User: An exposed phenylalanine stands out in the binding site of this target, a putative NTP binding protein with a STAS domain from Spiribacter salinus. A helical minibinder of 64 residues is set against it.

Target sequence: MTANDPAPVLSGEAPGELALAGSLRFADVTGLLETLPVGAGAYQVDLSGLGAVDSAGVALILEWRLRLEAAGGTLTITNPPQRLVRLAGIGGVAKLLGLKTNEWGTADA

Starting binder: SEEEAREAYRAAFYYAKSLLPPGKKVTDEDIAKVEKALAEQPPGSARAMVLRDMIESLKEKKNQ

A model of the two together, with the target as the first chain:
């Protein structure tokens, strides 16, 4: 699964319910940054389809949230892979990603 | 603070991105450049984290 992770695919309706699937690693993220939908309204992004993620994936979501907030919108993440939650926690930015700290990592509490 | 962590993380990501302009094939020399930059960073820094992930990602894409 990790050797040939598929390119990231963003689908759904913006604003509204979206899904982001595939790989969010450094090489995948740089192109995706140029195409992120931005606007007013509530964006809800389902991450259950993500495979490989790294710190660039965390950076992408931070940037997307900031762009949306500047445009009058909001970003909510659902079903984040455990690796994304852990990376955000290590980087100290879990709340800024909109991740609920107790829903995904209660074992540490 | 979490705001400070956010800014460090964002800055590290854009720094890493700046090391290799888009639209170029990734070569072994490019990867070595990023590895050298990583060696210059404090081990626990946001830059080190992002550069390490960058190197891993570039090596995988080069093999595709």
């Amino acid at each position: 699964m990790t050797a040939n992770d598929p390119a990231p695919v963003l689908s759904g309706e913006a604003p509204g319910e979206l899904a982001l699937a595939g790989s969010l690693r450094f090489a995948d993220v740089t192109g995706l940054l140029e195409t992120l939908p931005v606007g007013a309204g509530a964006y809800q992004v389902d991450l259950s389809g993500l495979g490989a993620v790294d710190s660039a994936g965390v950076a992408l979501i931070l940037e997307w949230r900031l762009r949306l907030e500047a445009a009058g919108g909001t970003l909510t993440i659902t079903n984040p892979p455990q690796r994304l939650v852990r990376l955000a926690g290590i980087g100290g930015v879990a709340k800024l990603l909109g991740l609920k700290t107790n829903e995904w990592g209660t074992a540490d509490a | 603070s979490e705001e400070e962590a956010r800014e460090a993380y964002r800055a590290a990501f854009y720094y890493a991105k700046s090391l290799l302009p888009p639209g170029k094939k990734v070569t072994d020399e490019d990867i070595a450049k990023v590895e050298k930059a990583l060696a210059e960073q404090p081990p626990g820094s946001a830059r080190a984290m992002v550069l390490r992930d960058m190197i891993e990602s570039l090596k995988e894409k080069k093999n595709q």

Model: That is the target's Phe26, in a mostly helical site facing the binder's first and third helices. All structures and effects on binding here are a model's predictions, presumably reasonable but not measured.

User: The first trial is E56Y. In helix 3, the binder's Glu56 forms a salt bridge with target Arg25.

Model: Predicted affinity is essentially unchanged, so the starting design remains the current lead. Tyr56 only grazes Arg25, suggesting that the bridge contributes little.

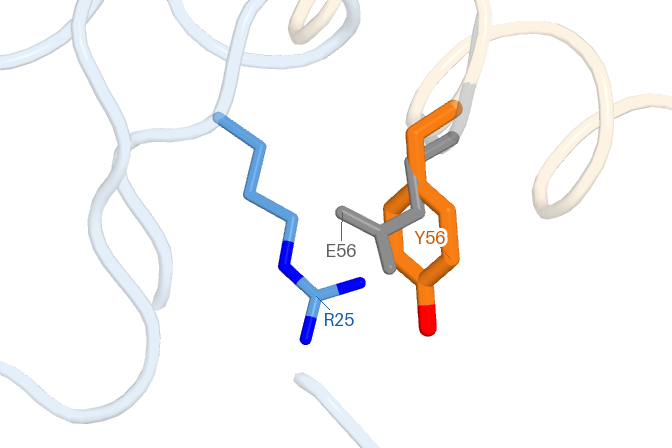
E56Y beside target Arg25, with the old side chain gray, the new one orange and target residues blue. Here and below, any dashes link polar atoms that lie close in one sampled model; the text counts only contacts that most of the models share.

User: What about A16K with M54Y? Ala16 in helix 1 and Met54 in helix 3 both touch target Phe26.

Model: The variant is predicted to bind more weakly. Both replacements still touch Phe26, and Lys16 hydrogen-bonds to target Thr30, but the binder's Tyr9, Phe13 and Lys61 lose contacts. The added bulk may push the helices out of place.

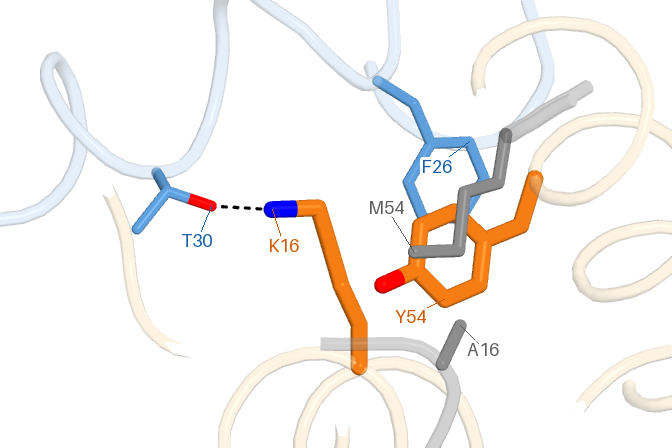
A16K and M54Y with target Phe26 and Thr30.

User: And R6M? Arg6, in helix 1, lies against target Leu96.

Model: Predicted affinity increases, making this the current lead. Met6 keeps Leu96 and also reaches target Leu62 and Leu66. A flexible, uncharged side chain probably suits this leucine patch better than arginine.

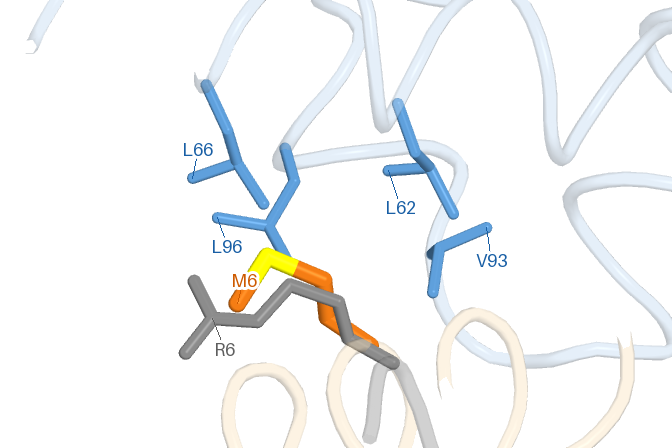
R6M with target Leu62, Leu66, Val93 and Leu96.

User: Next is D53K. Asp53, in helix 3, hydrogen-bonds to the backbone and side chain of target Ser55, and rests against the like-charged Asp54.

Model: Predicted affinity decreases sharply, and the binder cannot be placed reliably. Lysine would remove the repulsion but cannot accept hydrogen bonds through its side chain, so the bonds to Ser55 likely matter more.

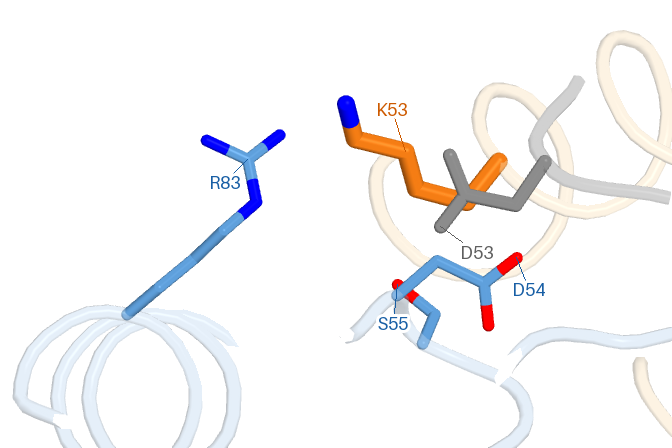
D53K with target Asp54, Ser55 and Arg83.

User: How do E2N and S57A fare together? Glu2, in helix 1, lies along target Gly92 to Leu96, bonding to the backbone. Ser57, in helix 3, touches target Phe26 and bonds to the backbone of Ala27.

Model: They are inferior by the score. Asn2 barely reaches Gly92, and Ala57 only brushes Phe26. Both give up backbone hydrogen bonds, and either loss could be responsible.

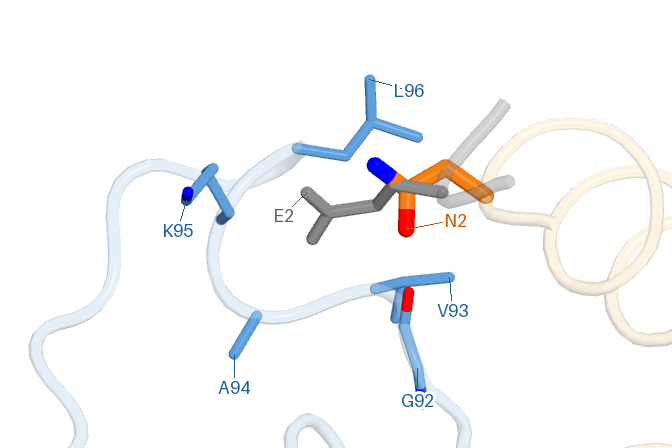
E2N with target residues Gly92 through Leu96.

User: Consider A5I, M49R and D53K. Ala5 in helix 1 touches target Gly92, while Met49 in helix 3 and Asp53 meet target Ser55.

Model: This binder is predicted to bind far more weakly, with no dependable placement. D53K did that alone, so little can be learned about its companions.

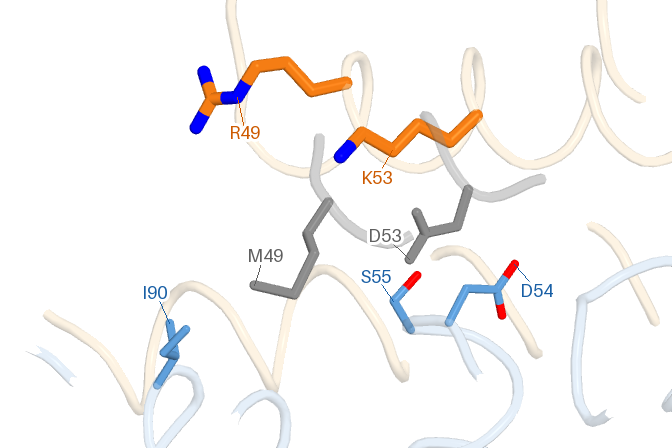
D53K and M49R with target Asp54, Ser55 and Ile90.

User: What does Y9L do? Tyr9, in helix 1, bonds to the backbone of target Ser55 and also contacts Val58, Ala59, Leu62 and Gly91.

Model: It is predicted to bind more tightly and becomes the current lead. Leu9 touches just Val58 and Leu62, while the binder's Phe13 gains target Thr30. Despite the lost hydrogen bond, a smaller aliphatic side chain may settle more easily into this hydrophobic spot.

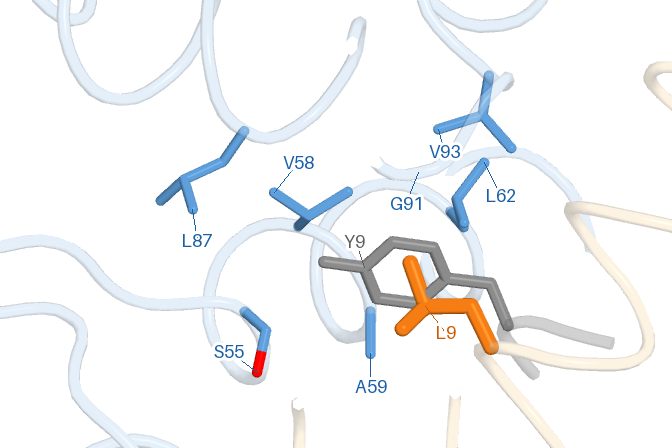
Y9L with target residues including Ser55, Val58 and Leu62.

User: Now take L9Y, A32K and M49F. Leu9 sits on target Val58 and Leu62, Ala32 in helix 2 has no lasting target contact, and Met49 touches target Ser55.

Model: The combination is greatly inferior by the score. Tyr9 again spreads widely, Phe49 moves to target Leu87 and Ile90, and Lys32 stays clear, while the binder's Glu2 and Arg10 lose contacts. Restoring tyrosine probably explains some of the drop, and the other substitutions may add to it.

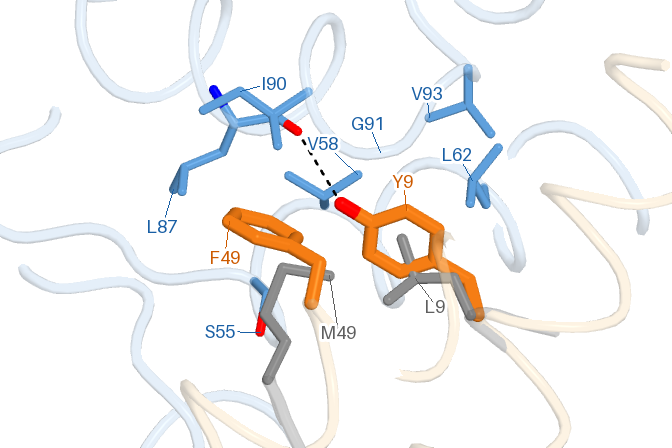
L9Y and M49F with target residues including Val58, Leu87 and Ile90.

User: What of V50M with S57A? Val50, in helix 3, touches target Phe26, and Ser57 bonds to the backbone of target Ala27.

Model: Predicted affinity decreases. Met50 adds target Ser55, but Ala57 cannot make the hydrogen bond, and the binder's Glu2 loses part of its hold. Either substitution may be at fault.

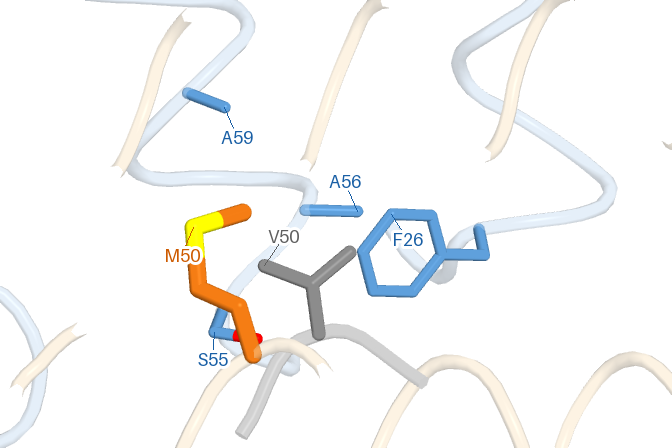
V50M with target Phe26, Ser55, Ala56 and Ala59.

User: Suppose V50M comes with A11S. Val50 leans on target Phe26, while Ala11 in helix 1 makes no steady target contact.

Model: This pair is also predicted to bind more weakly. Ser11 stays off the target, Met50 again reaches Ser55, and Glu2 loses the same contacts. The repetition hints that Met50 shifts the binder, though serine could also weaken the helix.

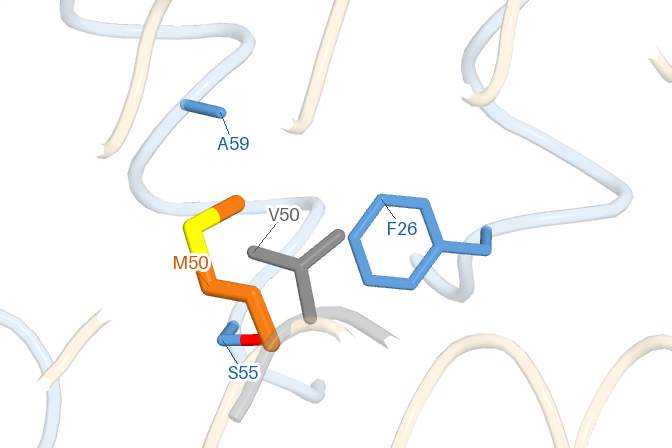
V50M with target Phe26, Ser55 and Ala59.

User: And K17R, K25P and V50M? Lys17 in helix 1 touches target Thr30, the binder's Lys25 is in a loop without steady target contact, and Val50 meets target Phe26.

Model: The trio is superior by the score and becomes the current lead. Arg17 touches Phe26 and forms a salt bridge with target Glu34, and Met50 contacts target Phe26, Ser55 and Ala56. Pro25 stays off the target but may stiffen the loop. Given the earlier V50M results, its partners plausibly supply the gain, though neither is tested alone.

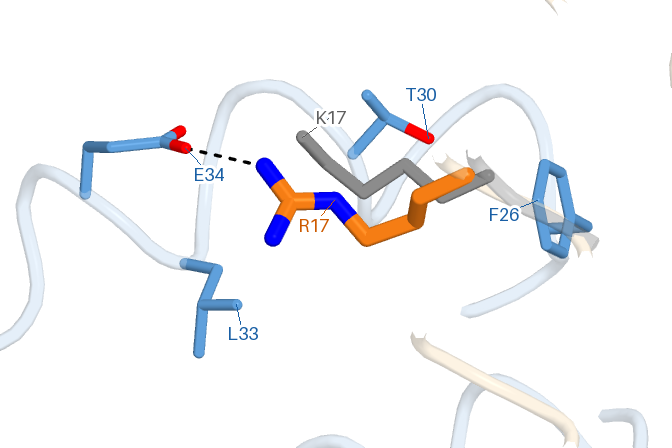
K17R with target Phe26, Thr30, Leu33 and Glu34.

User: Next come M54I and K61V, in helix 3. Met54 touches target Phe26, and Lys61 lies against target Ala27, bonding to its backbone.

Model: Predicted affinity decreases. Ile54 keeps Phe26, but Val61 loses Ala27 and only skims target Arg25. The missing bond may matter, as may placing two beta-branched residues in a helix.

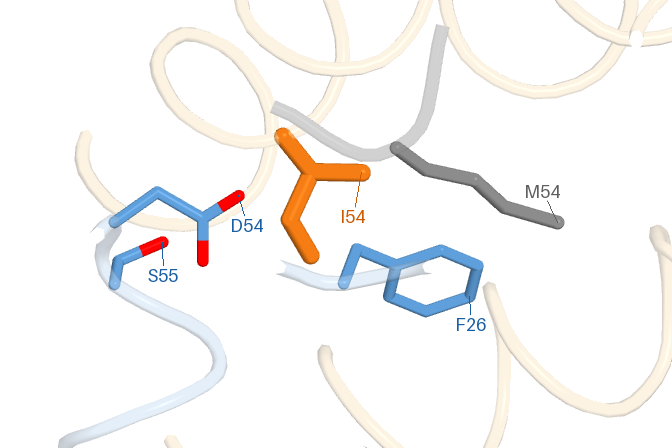
M54I with target Phe26, Asp54 and Ser55.

User: How about E3K with E60R? Glu3 in helix 1 has no steady target contact. Glu60 in helix 3 forms a salt bridge with target Arg25.

Model: This design is predicted to bind more tightly and takes over as the current lead. Lys3 makes no lasting contact, while Arg60 pairs with target Asp5 and lies against Arg25 despite their like charges. That new pairing is the likelier cause, but Lys3 could help through overall charge.

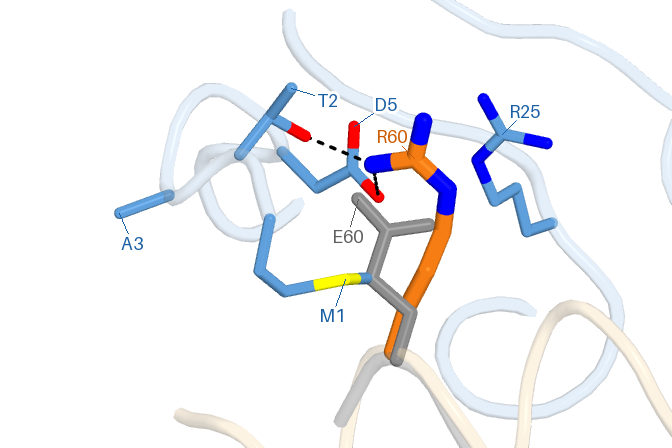
E60R with target residues including Asp5 and Arg25.

User: What happens with F13V, M50E and K61L? Phe13, in helix 1, nestles among target Phe26, Val29, Leu33, Ala56 and Ala59. Met50 touches target Phe26, Ser55 and Ala56, and Lys61 touches target Ala27 and pairs with Asp28.

Model: Predicted affinity decreases steeply, and no trustworthy complex emerges. Valine would underfill the pocket, glutamate would put charge against Phe26, and leucine cannot form a salt bridge. Their shares cannot be separated.

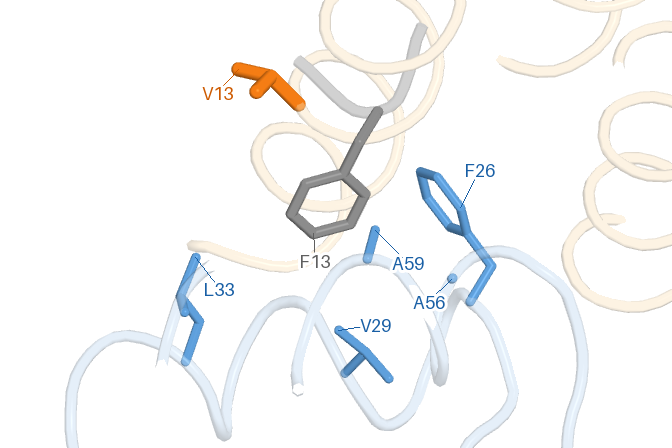
F13V, laid onto the earlier design's pose, with target Phe26, Val29, Leu33, Ala56 and Ala59.

User: And M54L alone? Met54 rests on target Phe26.

Model: It is inferior by the score. Leu54 still touches Phe26, and the contacts offer no clear explanation. Unbranched methionine may simply fit the ring better.

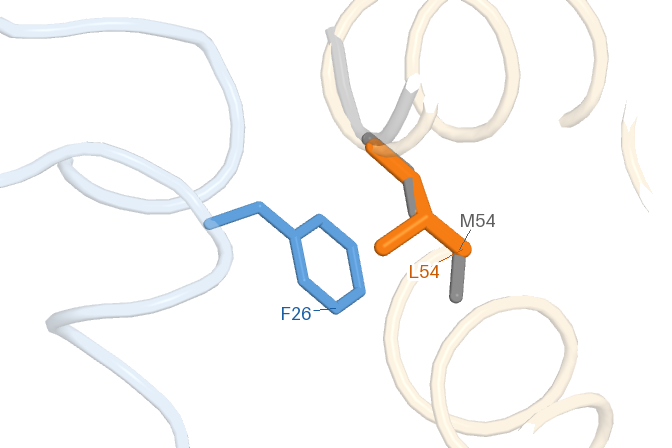
M54L with target Phe26.

User: Take R17M, S57Q and R60E. Arg17 pairs with target Glu34, Ser57 meets target Phe26 and Ala27, and Arg60 pairs with target Asp5.

Model: The variant is predicted to bind much more weakly. Met17 touches target Phe26 and Thr30, Gln57 bonds to the backbone of Phe26 and Ala27, and Glu60 regains target Arg25 but sits near Asp5. The bridges to Glu34 and Asp5 vanish, along with Lys61's to target Asp28, which probably outweighs the gains.

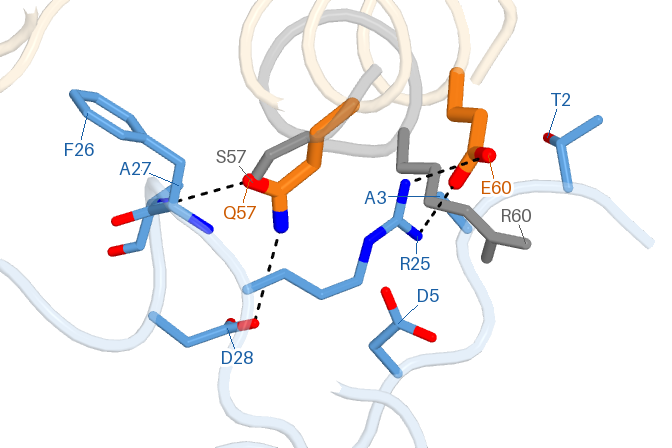
S57Q and R60E with target residues including Asp5, Arg25, Phe26 and Ala27.

User: What about M50I with R60E? Met50 contacts target Phe26, Ser55 and Ala56, and Arg60 lies by target Asp5 and Arg25.

Model: Predicted affinity decreases. Ile50 misses Ala56, Glu60 pairs with Arg25 instead of Asp5, and Lys61 again loses target Asp28. This fits a preference for arginine at 60 without isolating it.

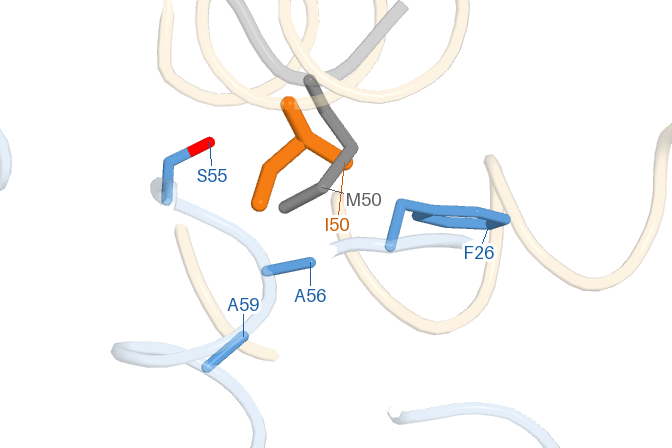
M50I with target Phe26, Ser55, Ala56 and Ala59.

User: And A16T, M49Q and M54V? Ala16 and Met54 flank target Phe26, and Met49 touches target Ser55.

Model: Together they are predicted to bind more weakly. Thr16 and Val54 keep Phe26, while Gln49 hardly reaches Ser55. The binder's Phe13 loses target Phe26 and Leu33, and Arg17 loses its salt bridge, so branching beside the ring may displace helix 1.

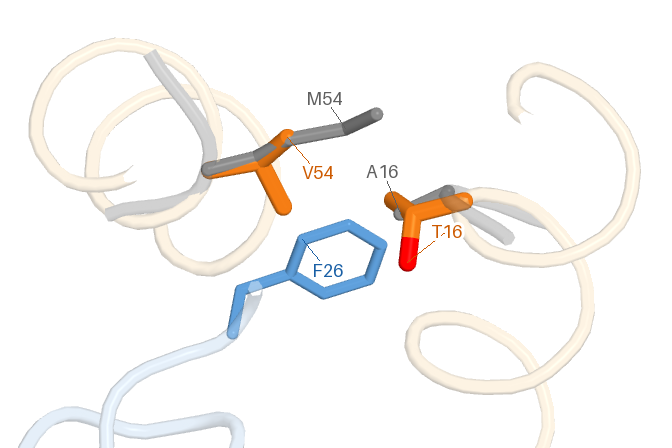
M54V and A16T with target Phe26.

User: Which design is best overall?

Model: The one carrying E3K, R6M, Y9L, K17R, K25P, V50M and E60R. It is predicted to bind far more tightly than the starting design, with a confidently modelled interface.

Final binder: SEKEAMEALRAAFYYARSLLPPGKPVTDEDIAKVEKALAEQPPGSARAMMLRDMIESLKRKKNQ

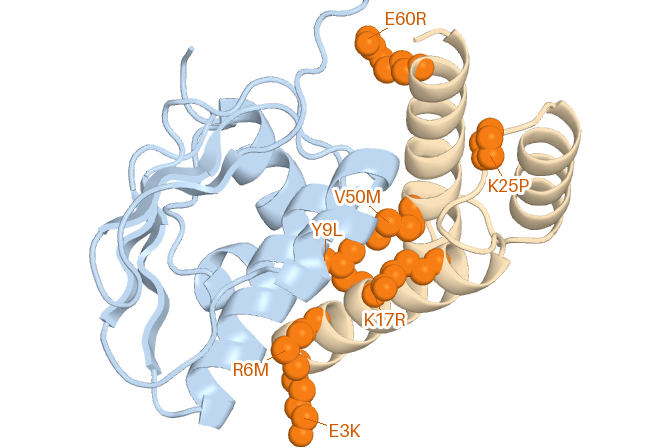
The final complex, with the target pale blue, the binder pale orange and side chains that differ from the start as orange spheres.

User: So what does this target want from a binder?

Model: The predictions favor a hydrophobic collar around target Phe26, made of the binder's Phe13, a small Ala16, Met54 and, in this combination, Met50. They also favor methionine at 6 and leucine at 9 for the target's leucine and valine patch, and aspartate at 53 to bond with target Ser55.

At the rim, the favored design has Glu2 and Ser57 bonding to target backbone, and Arg17, Arg60 and Lys61 facing target Glu34, Asp5 and Asp28, although evidence for these comes from combined substitutions. The predictions argue against lysine at 53, tyrosine at 9 and leucine at 54 and, less directly, against shrinking Phe13, enlarging Ala16 or giving up those rim interactions.